Antibody Fv variants against an HTH hxlR-type domain-containing protein

Target, a bacterial HTH hxlR-type domain-containing protein: MLNANCPSREILKRITSRWGVLVLIALSNETLRFSALRRKIGGVSEKMLAQTLQNLEEDGFIERIAYPVVPPHVEYKLTPLGKEAQEQVEGLALWLEENLHRIMEKRQQRAAS

Starting Fv: VH: EVQLVQSGAEVKKPGASVKVSCKASGYTFTDYYMHWVRQAPGQGLEWIGGIHPRSGEAVYRRKFQGRVTMTADTSTSTVYMELSSLRSEDTAVYYCARRFFFTPLNVWGQGTLVTVSS VL: DVQVTQSPSSLSASVGDRVTITCRSSQSVTDDGWGNGLSWYLHKPGKAPQLLIYEASDRASGVPDRFSGSGSGTDFTLTISSLQPEDFATYYCMQNLFGPLTFGQGTKVEIK

Structure prediction before any mutation:
């Protein structure tokens, strides 16, 4: 896994990035269009969200659904594999949010020294 | 339409407990944190704590630890905040507010006035 | 806890004025990977607080473009370019990078 050229290292980098984490979590129970996904996550540029979705789709974690209507309607959802990855990533995010005060105490002690 | 609707005003005596409800609609309840913020008369906004309905785990501000309990009922899409051992300084408007991961509080309930008087 | 201090505590202004409110945190609320954990709220008596700005500079949905935010690190600014009658309210900054979430003490904007 930790080999610089290992495919799993590249995939790990993608799903643990800020936007990779937030996209996976945002799609946990919903199929969303680009604009709705961007609003749910907050703070992501159109370019960065598009790149993140492209990467996650390439890795097989999300599916892009194009509806045959005019104007075109496109939505995103987790694949079965993406749901598995999302559960791992969400568990970490929940743990972090619930334990952030403990981590911040450590950082303040270090900064004071 | 995303909405957070809170229970009505309460009048309590010191030492009592109060339980405020916050019913969510218009979105996937288990995808978002629910937080509680209060404002005492003449004071600013004060964060109390938050709960994620999926995990059922809550985080409380240290000041309230031991006096506050937050619970979520996924079957009714409702979060409850119970504050015990009430004091006069607990008189405030209590708000619930929705939050995704690592985001600010973006949707707020209408507020519930809790008055603690002897 | 991260302390967040607003300035001024209150101000008087007329419709059409440019208003600037500052917010200072006791430590940086900017992270290279996780952005600016600083937001601004508008609060009127009897109403719920309204999110105006998140990520220091991004306007929330439906917020008029006369509201703008700037800053990073420990120093942040909310600017109202041309004050309107509905803008007389109390404004709060809030940091959400560290637990617990902490609000500034508020800035009351009053009609002159």
């Amino acid at each position: 896994m930790l080999n610089a050229n290992c495919p799993s290292r590249e995939i790990l980098k993608r799903i643990t990035s800020r936007w990779g984490v937030l996209v996976l979590i945002a799609l946990s129970n919903e199929t969303l269009r680009f604009s709705a996904l961007r609003r749910k996550i907050g703070g992501v540029s159109e370019k960065m969200l598009a790149q993140t979705l492209q990467n996650l789709e390439e890795d097989g974690f999300i599916e892009r659904i194009a509806y045959p209507v005019v104007p075109p309607h496109v939505e995103y959802k987790l694949t079965p594999l993406g749901k598995e990855a999302q559960e791992q990533v969400e568990g970490l995010a929940l743990w972090l949010e619930e334990n952030l005060h403990r981590i911040m105490e450590k950082r303040q002690q270090r900064a004071a020294s | 339409e995303v909405q957070l609707v809170q229970s009505g005003a309460e009048v309590k005596k010191p030492g009592a407990s109060v339980k405020v409800s916050c019913k969510a609609s218009g979105y996937t309840f288990t995808d978002y944190y629910m937080h509680w913020v209060r404002q005492a008369p003449g004071q600013g906004l004060e964060w109390i704590g938050g709960i994620h309905p999926r995990s059922g785990e809550a985080v409380y501000r240290r000041k309230f630890q031991g006096r506050v309990t937050m619970t979520a009922d996924t079957s009714t899409s409702t979060v409850y905040m119970e504050l015990s051992s009430l004091r006069s300084e607990d008189t405030a408007v209590y708000y619930c507010a929705r939050r995704f991961f690592f985001t600010p509080l973006n949707v707020w309930g209408q507020g519930t006035l809790v008055t603690v008087s002897s | 806890d991260v302390q967040v201090t607003q300035s001024p505590s209150s101000l008087s202004a007329s419709v059409g004025d440019r208003v600037t409110i500052t917010c200072r945190s006791s430590q940086s609320v900017t992270d290279d990977g996780w952005g600016n954990g600083l937001s601004w709220y508008l609060h009127k008596p009897g109403k719920a607080p309204q999110l105006l700005i998140y990520e220091a500079s991004d306007r929330a949905s439906g917020v008029p473009d006369r509201f703008s935010g700037s800053g990073s690190g420990t120093d942040f600014t909310l600017t109202i370019s041309s004050l309107q009658p509905e803008d007389f309210a109390t404004y709060y900054c809030m940091q959400n990078l560290f637990g617990p979430l902490t609000f500034g003490q508020g800035t009351k904007v009053e009609i002159k």

The site is mostly helical. Its nonpolar residues include Leu22, Ile25, Ala26, Ile41, Ala93 and Leu94, and its charged residues are acidic Glu30, Glu90, Glu97 and Glu98 and basic Arg18 and Lys40. Binder residues carry the prefix H: (heavy chain) or L: (light chain), target residues carry none, and numbering is sequential along each chain. Each candidate is made from, and compared with, the best design so far, called the template. All structures and effects on binding are computed, not measured.

(1) Here H:Tyr32→Thr, in CDR-H1, is examined. Predicted binding is greatly diminished by it. In the template the tyrosine ring lies against Lys40, a contact that the short, branched threonine probably cannot reproduce. The candidate cannot be placed reliably on the target, so its own contacts are unknown. The mutation is dropped.

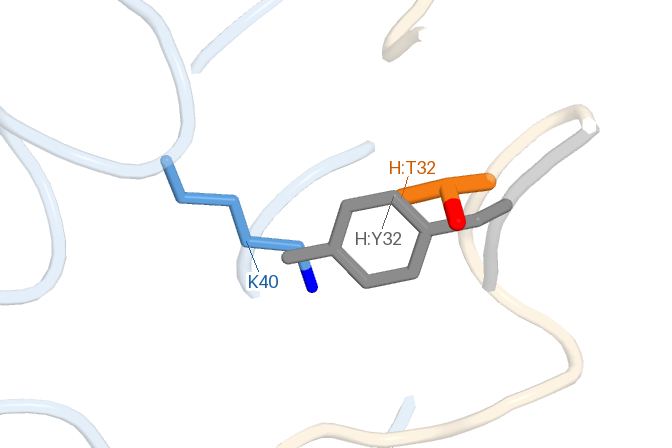
H:Tyr32→Thr beside Lys40, with the old side chain in gray, the new one in orange and the target residue in blue. These views use one predicted model apiece and draw its polar contacts as dashes; a bond that most other predictions lack is treated as absent in the text.

(2) The candidate combining H:Asp31→His in CDR-H1 with L:Leu97→Trp in CDR-L3 has an estimated affinity far below the template's. H:Asp31 hydrogen-bonds to Ser28 and Asn29 and forms a salt bridge with Lys40, although it lies near the like-charged Glu30. L:Leu97 only grazes Leu100. No dependable bound structure emerges for the candidate. Either the lost charge pair or the bulk of tryptophan could be responsible, and neither mutation is kept.

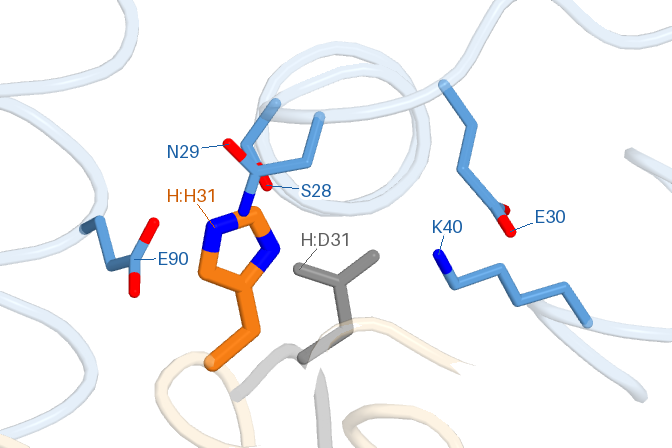
H:Asp31→His, overlaid on the template's pose, with Ser28, Asn29, Glu30 and Lys40.

(3) Should H:Tyr33→Phe be adopted in CDR-H1, the target is expected to be held more tightly. Both rings rest on Leu94 and Glu97, so the contacts alone do not explain the gain. One possibility is that the tyrosine hydroxyl is partly buried without a hydrogen-bond partner, a cost that phenylalanine avoids. This candidate becomes the template.

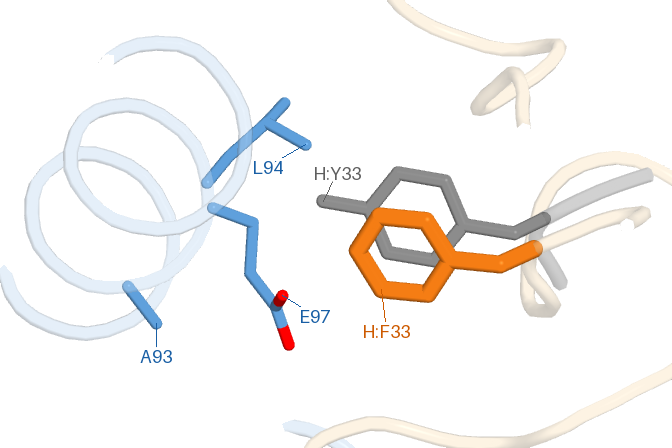
H:Tyr33→Phe with Ala93, Leu94 and Glu97.

(4) Here H:Glu57→Lys in CDR-H2 and L:Leu97→Gly in CDR-L3 are examined together. Modelled binding is enhanced by the pair. Residue H:57 lies against Glu98 before and after, so reversing its charge plausibly relieves repulsion, although no salt bridge appears. Neither residue at L:97 touches the target consistently, and framework residue L:Tyr54 loses contact with Gly43. The lysine offers the readier explanation, but the two effects are not separated. Both mutations are carried forward.

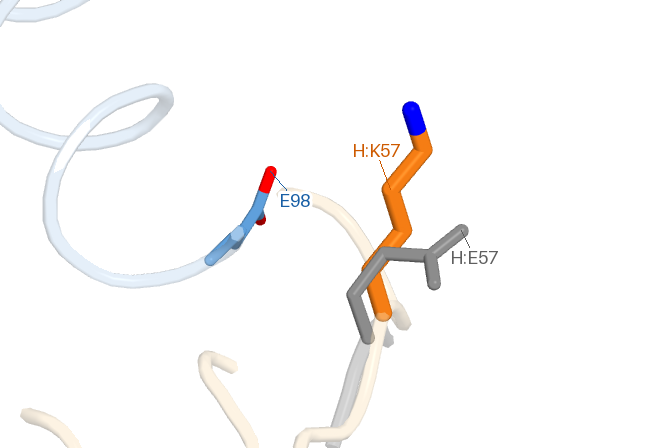
H:Glu57→Lys beside Glu98.

(5) The affinity of the H:Thr30→Ala candidate is estimated to be close to the template's. This CDR-H1 threonine only brushes Asn29, and alanine makes no lasting contact, which suggests that the hydroxyl contributes little. Elsewhere H:Arg54 settles against Glu90 while L:Tyr54 leaves Gly42. The template is unchanged.

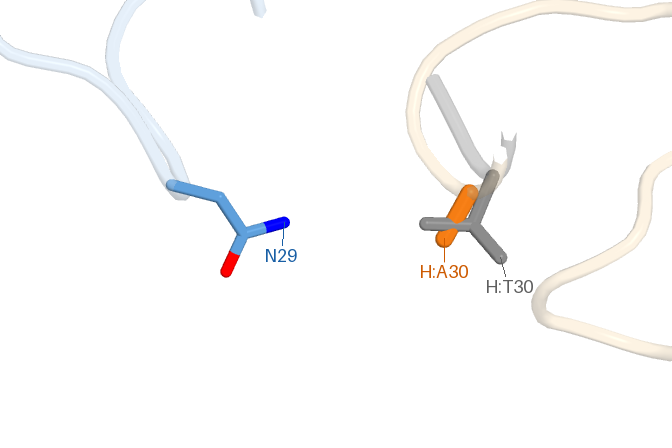
H:Thr30→Ala near Asn29.

(6) Should H:Tyr32→Asp be adopted, the target is predicted to be held much more weakly. Aspartate scarcely reaches Lys40, against which the ring lies in the template, and forms no salt bridge despite its opposite charge. H:Lys57 gains a salt bridge to Glu98, while H:Ser55 loses its hydrogen bond to that residue. Together with candidate 1, this suggests that H:32 needs the reach and broad face of a ring. Tyrosine is retained.

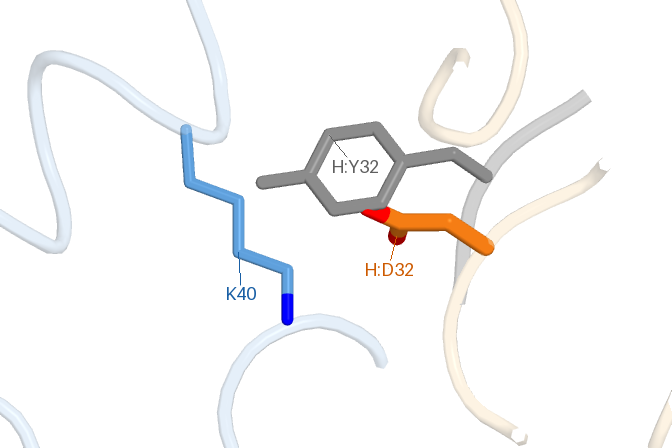
H:Tyr32→Asp beside Lys40.

(7) Here H:Arg99→His, in CDR-H3, is examined. Computed binding falls sharply. The arginine forms a salt bridge with Glu97, and histidine, being shorter and mostly uncharged at neutral pH, is unlikely to replace it. This remains an inference, because the candidate's position on the target is uncertain. The template stands.

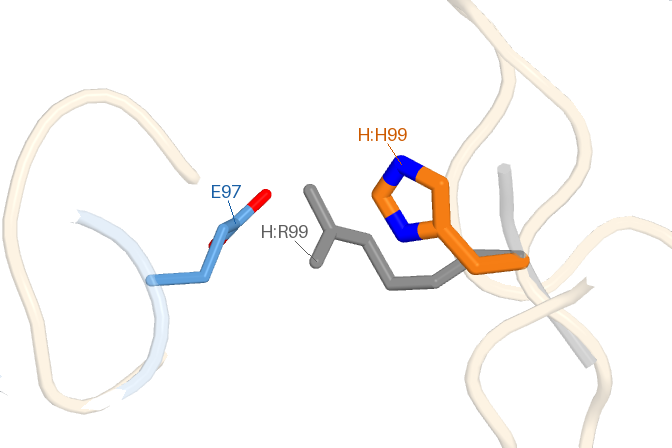
H:Arg99→His, overlaid on the template's pose, with Glu97.

(8) The H:Thr28→Lys candidate is estimated to have about the same affinity as the template. At this CDR-H1 position threonine hydrogen-bonds to Glu30, in a target loop, whereas lysine lies against it without forming a salt bridge. General charge attraction may offset the lost hydrogen bond, or the position may matter little. The mutation is not kept.

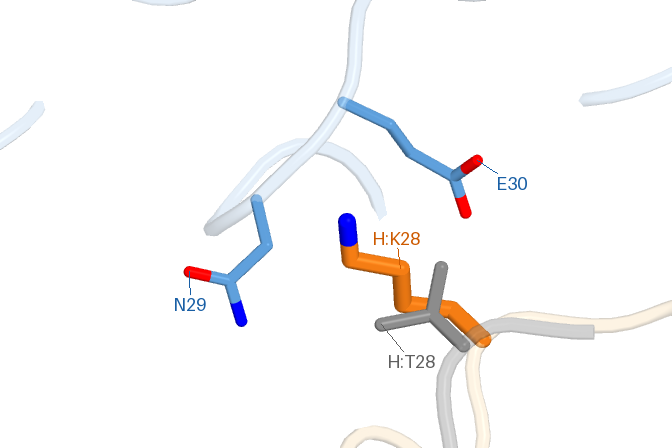
H:Thr28→Lys with Asn29 and Glu30.

(9) Should H:His52→Met in CDR-H2 and H:Arg99→Asn in CDR-H3 be adopted, the target is expected to be held more weakly. Methionine preserves the histidine's contact with Leu94. The short, neutral asparagine loses the Glu97 salt bridge and makes no stable contact, and H:Phe101 also parts from Glu97. The missing bridge is the likelier cause, though neither mutation is tested alone. Both are discarded.

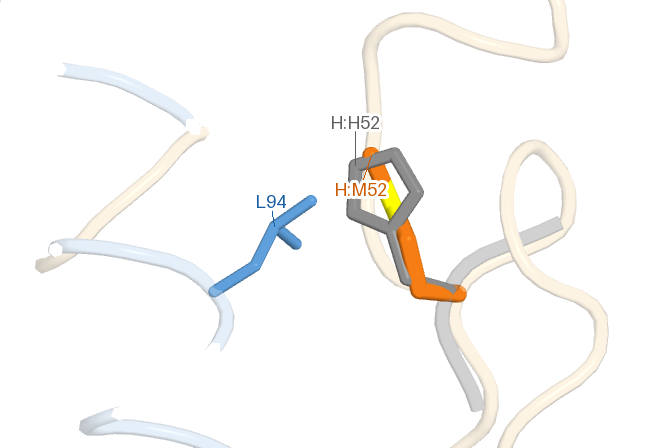
H:His52→Met beside Leu94.

(10) Here H:Asp31→Leu is examined. Predicted binding is diminished by it. The hydrogen bond to Asn29 and the salt bridge to Lys40 give way to glancing contacts with Ile25, Ser28, Glu30 and Lys40, while H:Arg54 gains packing against Glu90. The aspartate's polar bonds appear to outweigh any repulsion from Glu30, a reading consistent with candidate 2. Aspartate stays.

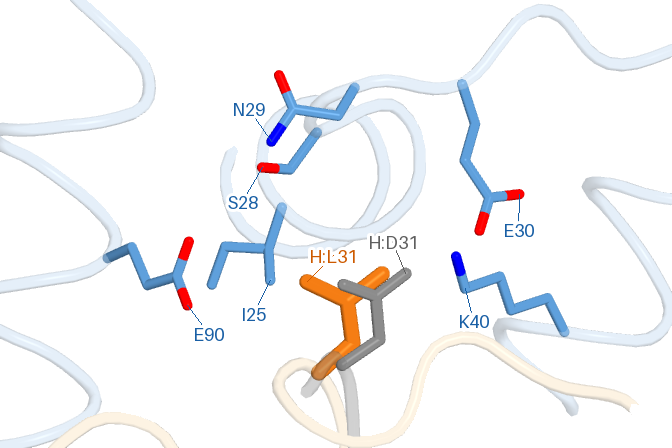
H:Asp31→Leu among Ile25, Ser28, Asn29, Glu30 and Lys40.

(11) The affinity of the L:Pro100→Leu candidate is estimated to be higher than the template's. The CDR-L3 proline has no persistent contact with the target, whereas the longer leucine reaches His101 on a target helix. H:Asp31 also gains packing against Lys40, and L:Tyr54 against Gly43. The added contact surface probably helps, and freeing the backbone from the proline ring may let the loop adjust. This candidate becomes the template.

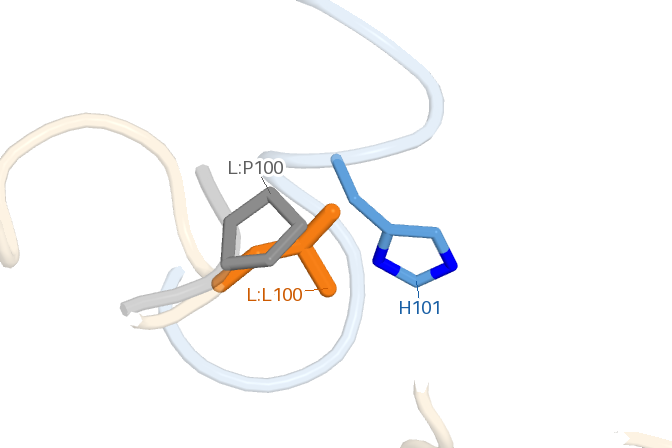
L:Pro100→Leu beside His101.

(12) Should H:Thr103→Leu in CDR-H3 and L:Gly97→Leu in CDR-L3 be adopted, the target is predicted to be held about equally tightly. Two marginal contacts become fuller ones, with H:Leu103 against Ile41 and the restored L:Leu97 against the target's Leu100. The contacts do not show why this extra nonpolar packing brings no net benefit. Neither mutation is carried forward.

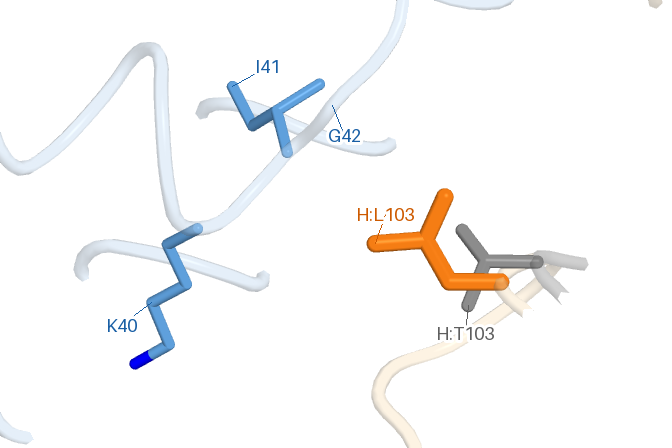
H:Thr103→Leu with Lys40, Ile41 and Gly42.

(13) Here H:Phe101→Tyr in CDR-H3 and L:Gly35→Tyr in CDR-L1 are examined. Modelled binding is enhanced by them. H:Tyr101 keeps the ring's contacts with Ile25, Glu90, Ala93, Leu94 and Glu97 and adds a hydrogen bond to Glu90. Unlike the hydroxyl removed in candidate 3, this one has a partner on the target. L:Tyr35, like the glycine, only skims Arg18, although neighboring L:Trp34 gains contact with Ser17. The hydrogen bond is a plausible source of the gain, but the light-chain mutation may contribute too. Both enter the template.

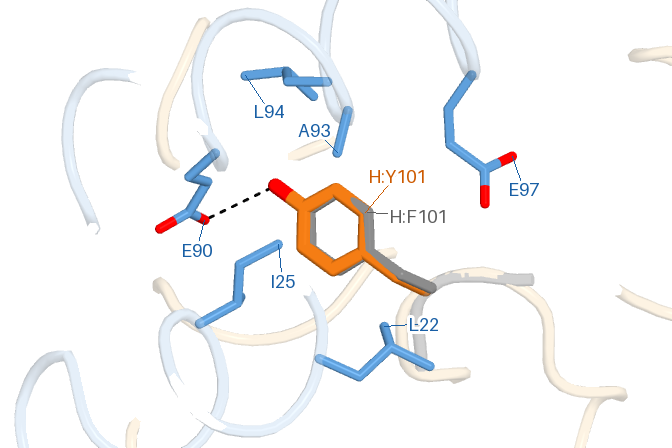
H:Phe101→Tyr among Leu22, Ile25, Glu90, Ala93, Leu94 and Glu97.

(14) The H:Arg99→Gln candidate's affinity is estimated to be far lower than the template's. Neutral glutamine loses the Glu97 salt bridge and finds no regular partner on the target. H:Phe102 also loses its backbone hydrogen bond to Glu97, and H:Phe33 and H:Tyr101 both leave Leu94. New contacts of L:Trp34 with Val21 and of L:Phe98 with Leu96 and Glu97 do not compensate. The arginine seems to hold the surrounding heavy-chain residues in register with this helix, and it is retained.

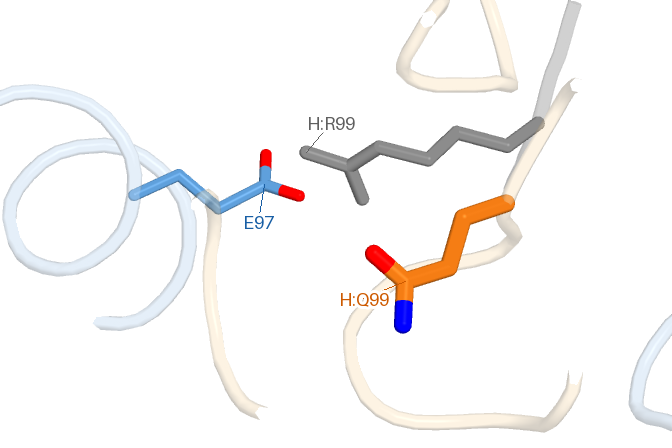
H:Arg99→Gln near Glu97.

(15) Should H:Tyr32→Gln and H:Arg99→Pro be adopted, the target is expected to be held far more weakly. The pair removes both the ring against Lys40 and the charge facing Glu97, and proline may also distort CDR-H3. The modelled complex is too uncertain to show new contacts, but the outcome agrees with earlier substitutions at both positions. Neither mutation is kept.

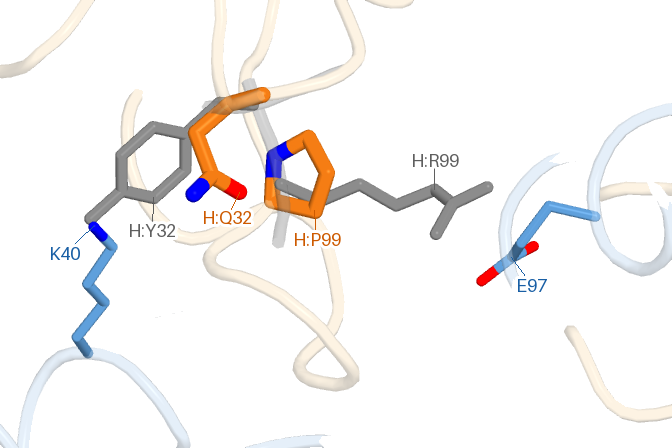
H:Tyr32→Gln and H:Arg99→Pro, overlaid on the template's pose, with Lys40 and Glu97.

The best design overall is candidate 13, whose interface is modelled with confidence and whose predicted binding is far stronger than that of the starting Fv. It carries H:Tyr33→Phe, H:Glu57→Lys, H:Phe101→Tyr, L:Gly35→Tyr, L:Leu97→Gly and L:Pro100→Leu.

Final Fv: VH: EVQLVQSGAEVKKPGASVKVSCKASGYTFTDYFMHWVRQAPGQGLEWIGGIHPRSGKAVYRRKFQGRVTMTADTSTSTVYMELSSLRSEDTAVYYCARRFYFTPLNVWGQGTLVTVSS VL: DVQVTQSPSSLSASVGDRVTITCRSSQSVTDDGWYNGLSWYLHKPGKAPQLLIYEASDRASGVPDRFSGSGSGTDFTLTISSLQPEDFATYYCMQNGFGLLTFGQGTKVEIK

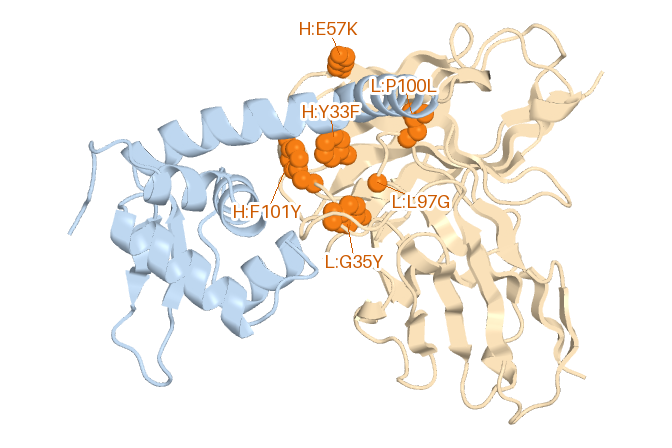
The final complex, with the target in pale blue, the binder in pale orange and the side chains that differ from the start as orange spheres.

Against this target, the predictions favor aromatic packing on the helices, supported by complementary charges. The strongest evidence is for arginine at H:99, paired with Glu97, and tyrosine at H:32, against Lys40, followed by aspartate at H:31, bonded to Lys40 and Asn29. Phenylalanine at H:33, on Leu94, and leucine at L:100, on His101, each improve predicted binding alone. Tyrosine at H:101, bonded to Glu90, and lysine at H:57, beside Glu98, are favored only as members of paired mutations. H:Phe100, H:Phe102 and L:Trp34 provide further aromatic contacts, and salt bridges join H:Arg54 to Glu90 and L:Glu55 to Arg18, although none of these positions is varied.

The predictions disfavor removing the charge at H:99 or H:31 and replacing the H:32 ring with a small polar side chain. They show little to gain from the substitutions tried at H:28 and H:30, or from adding leucines together at H:103 and L:97.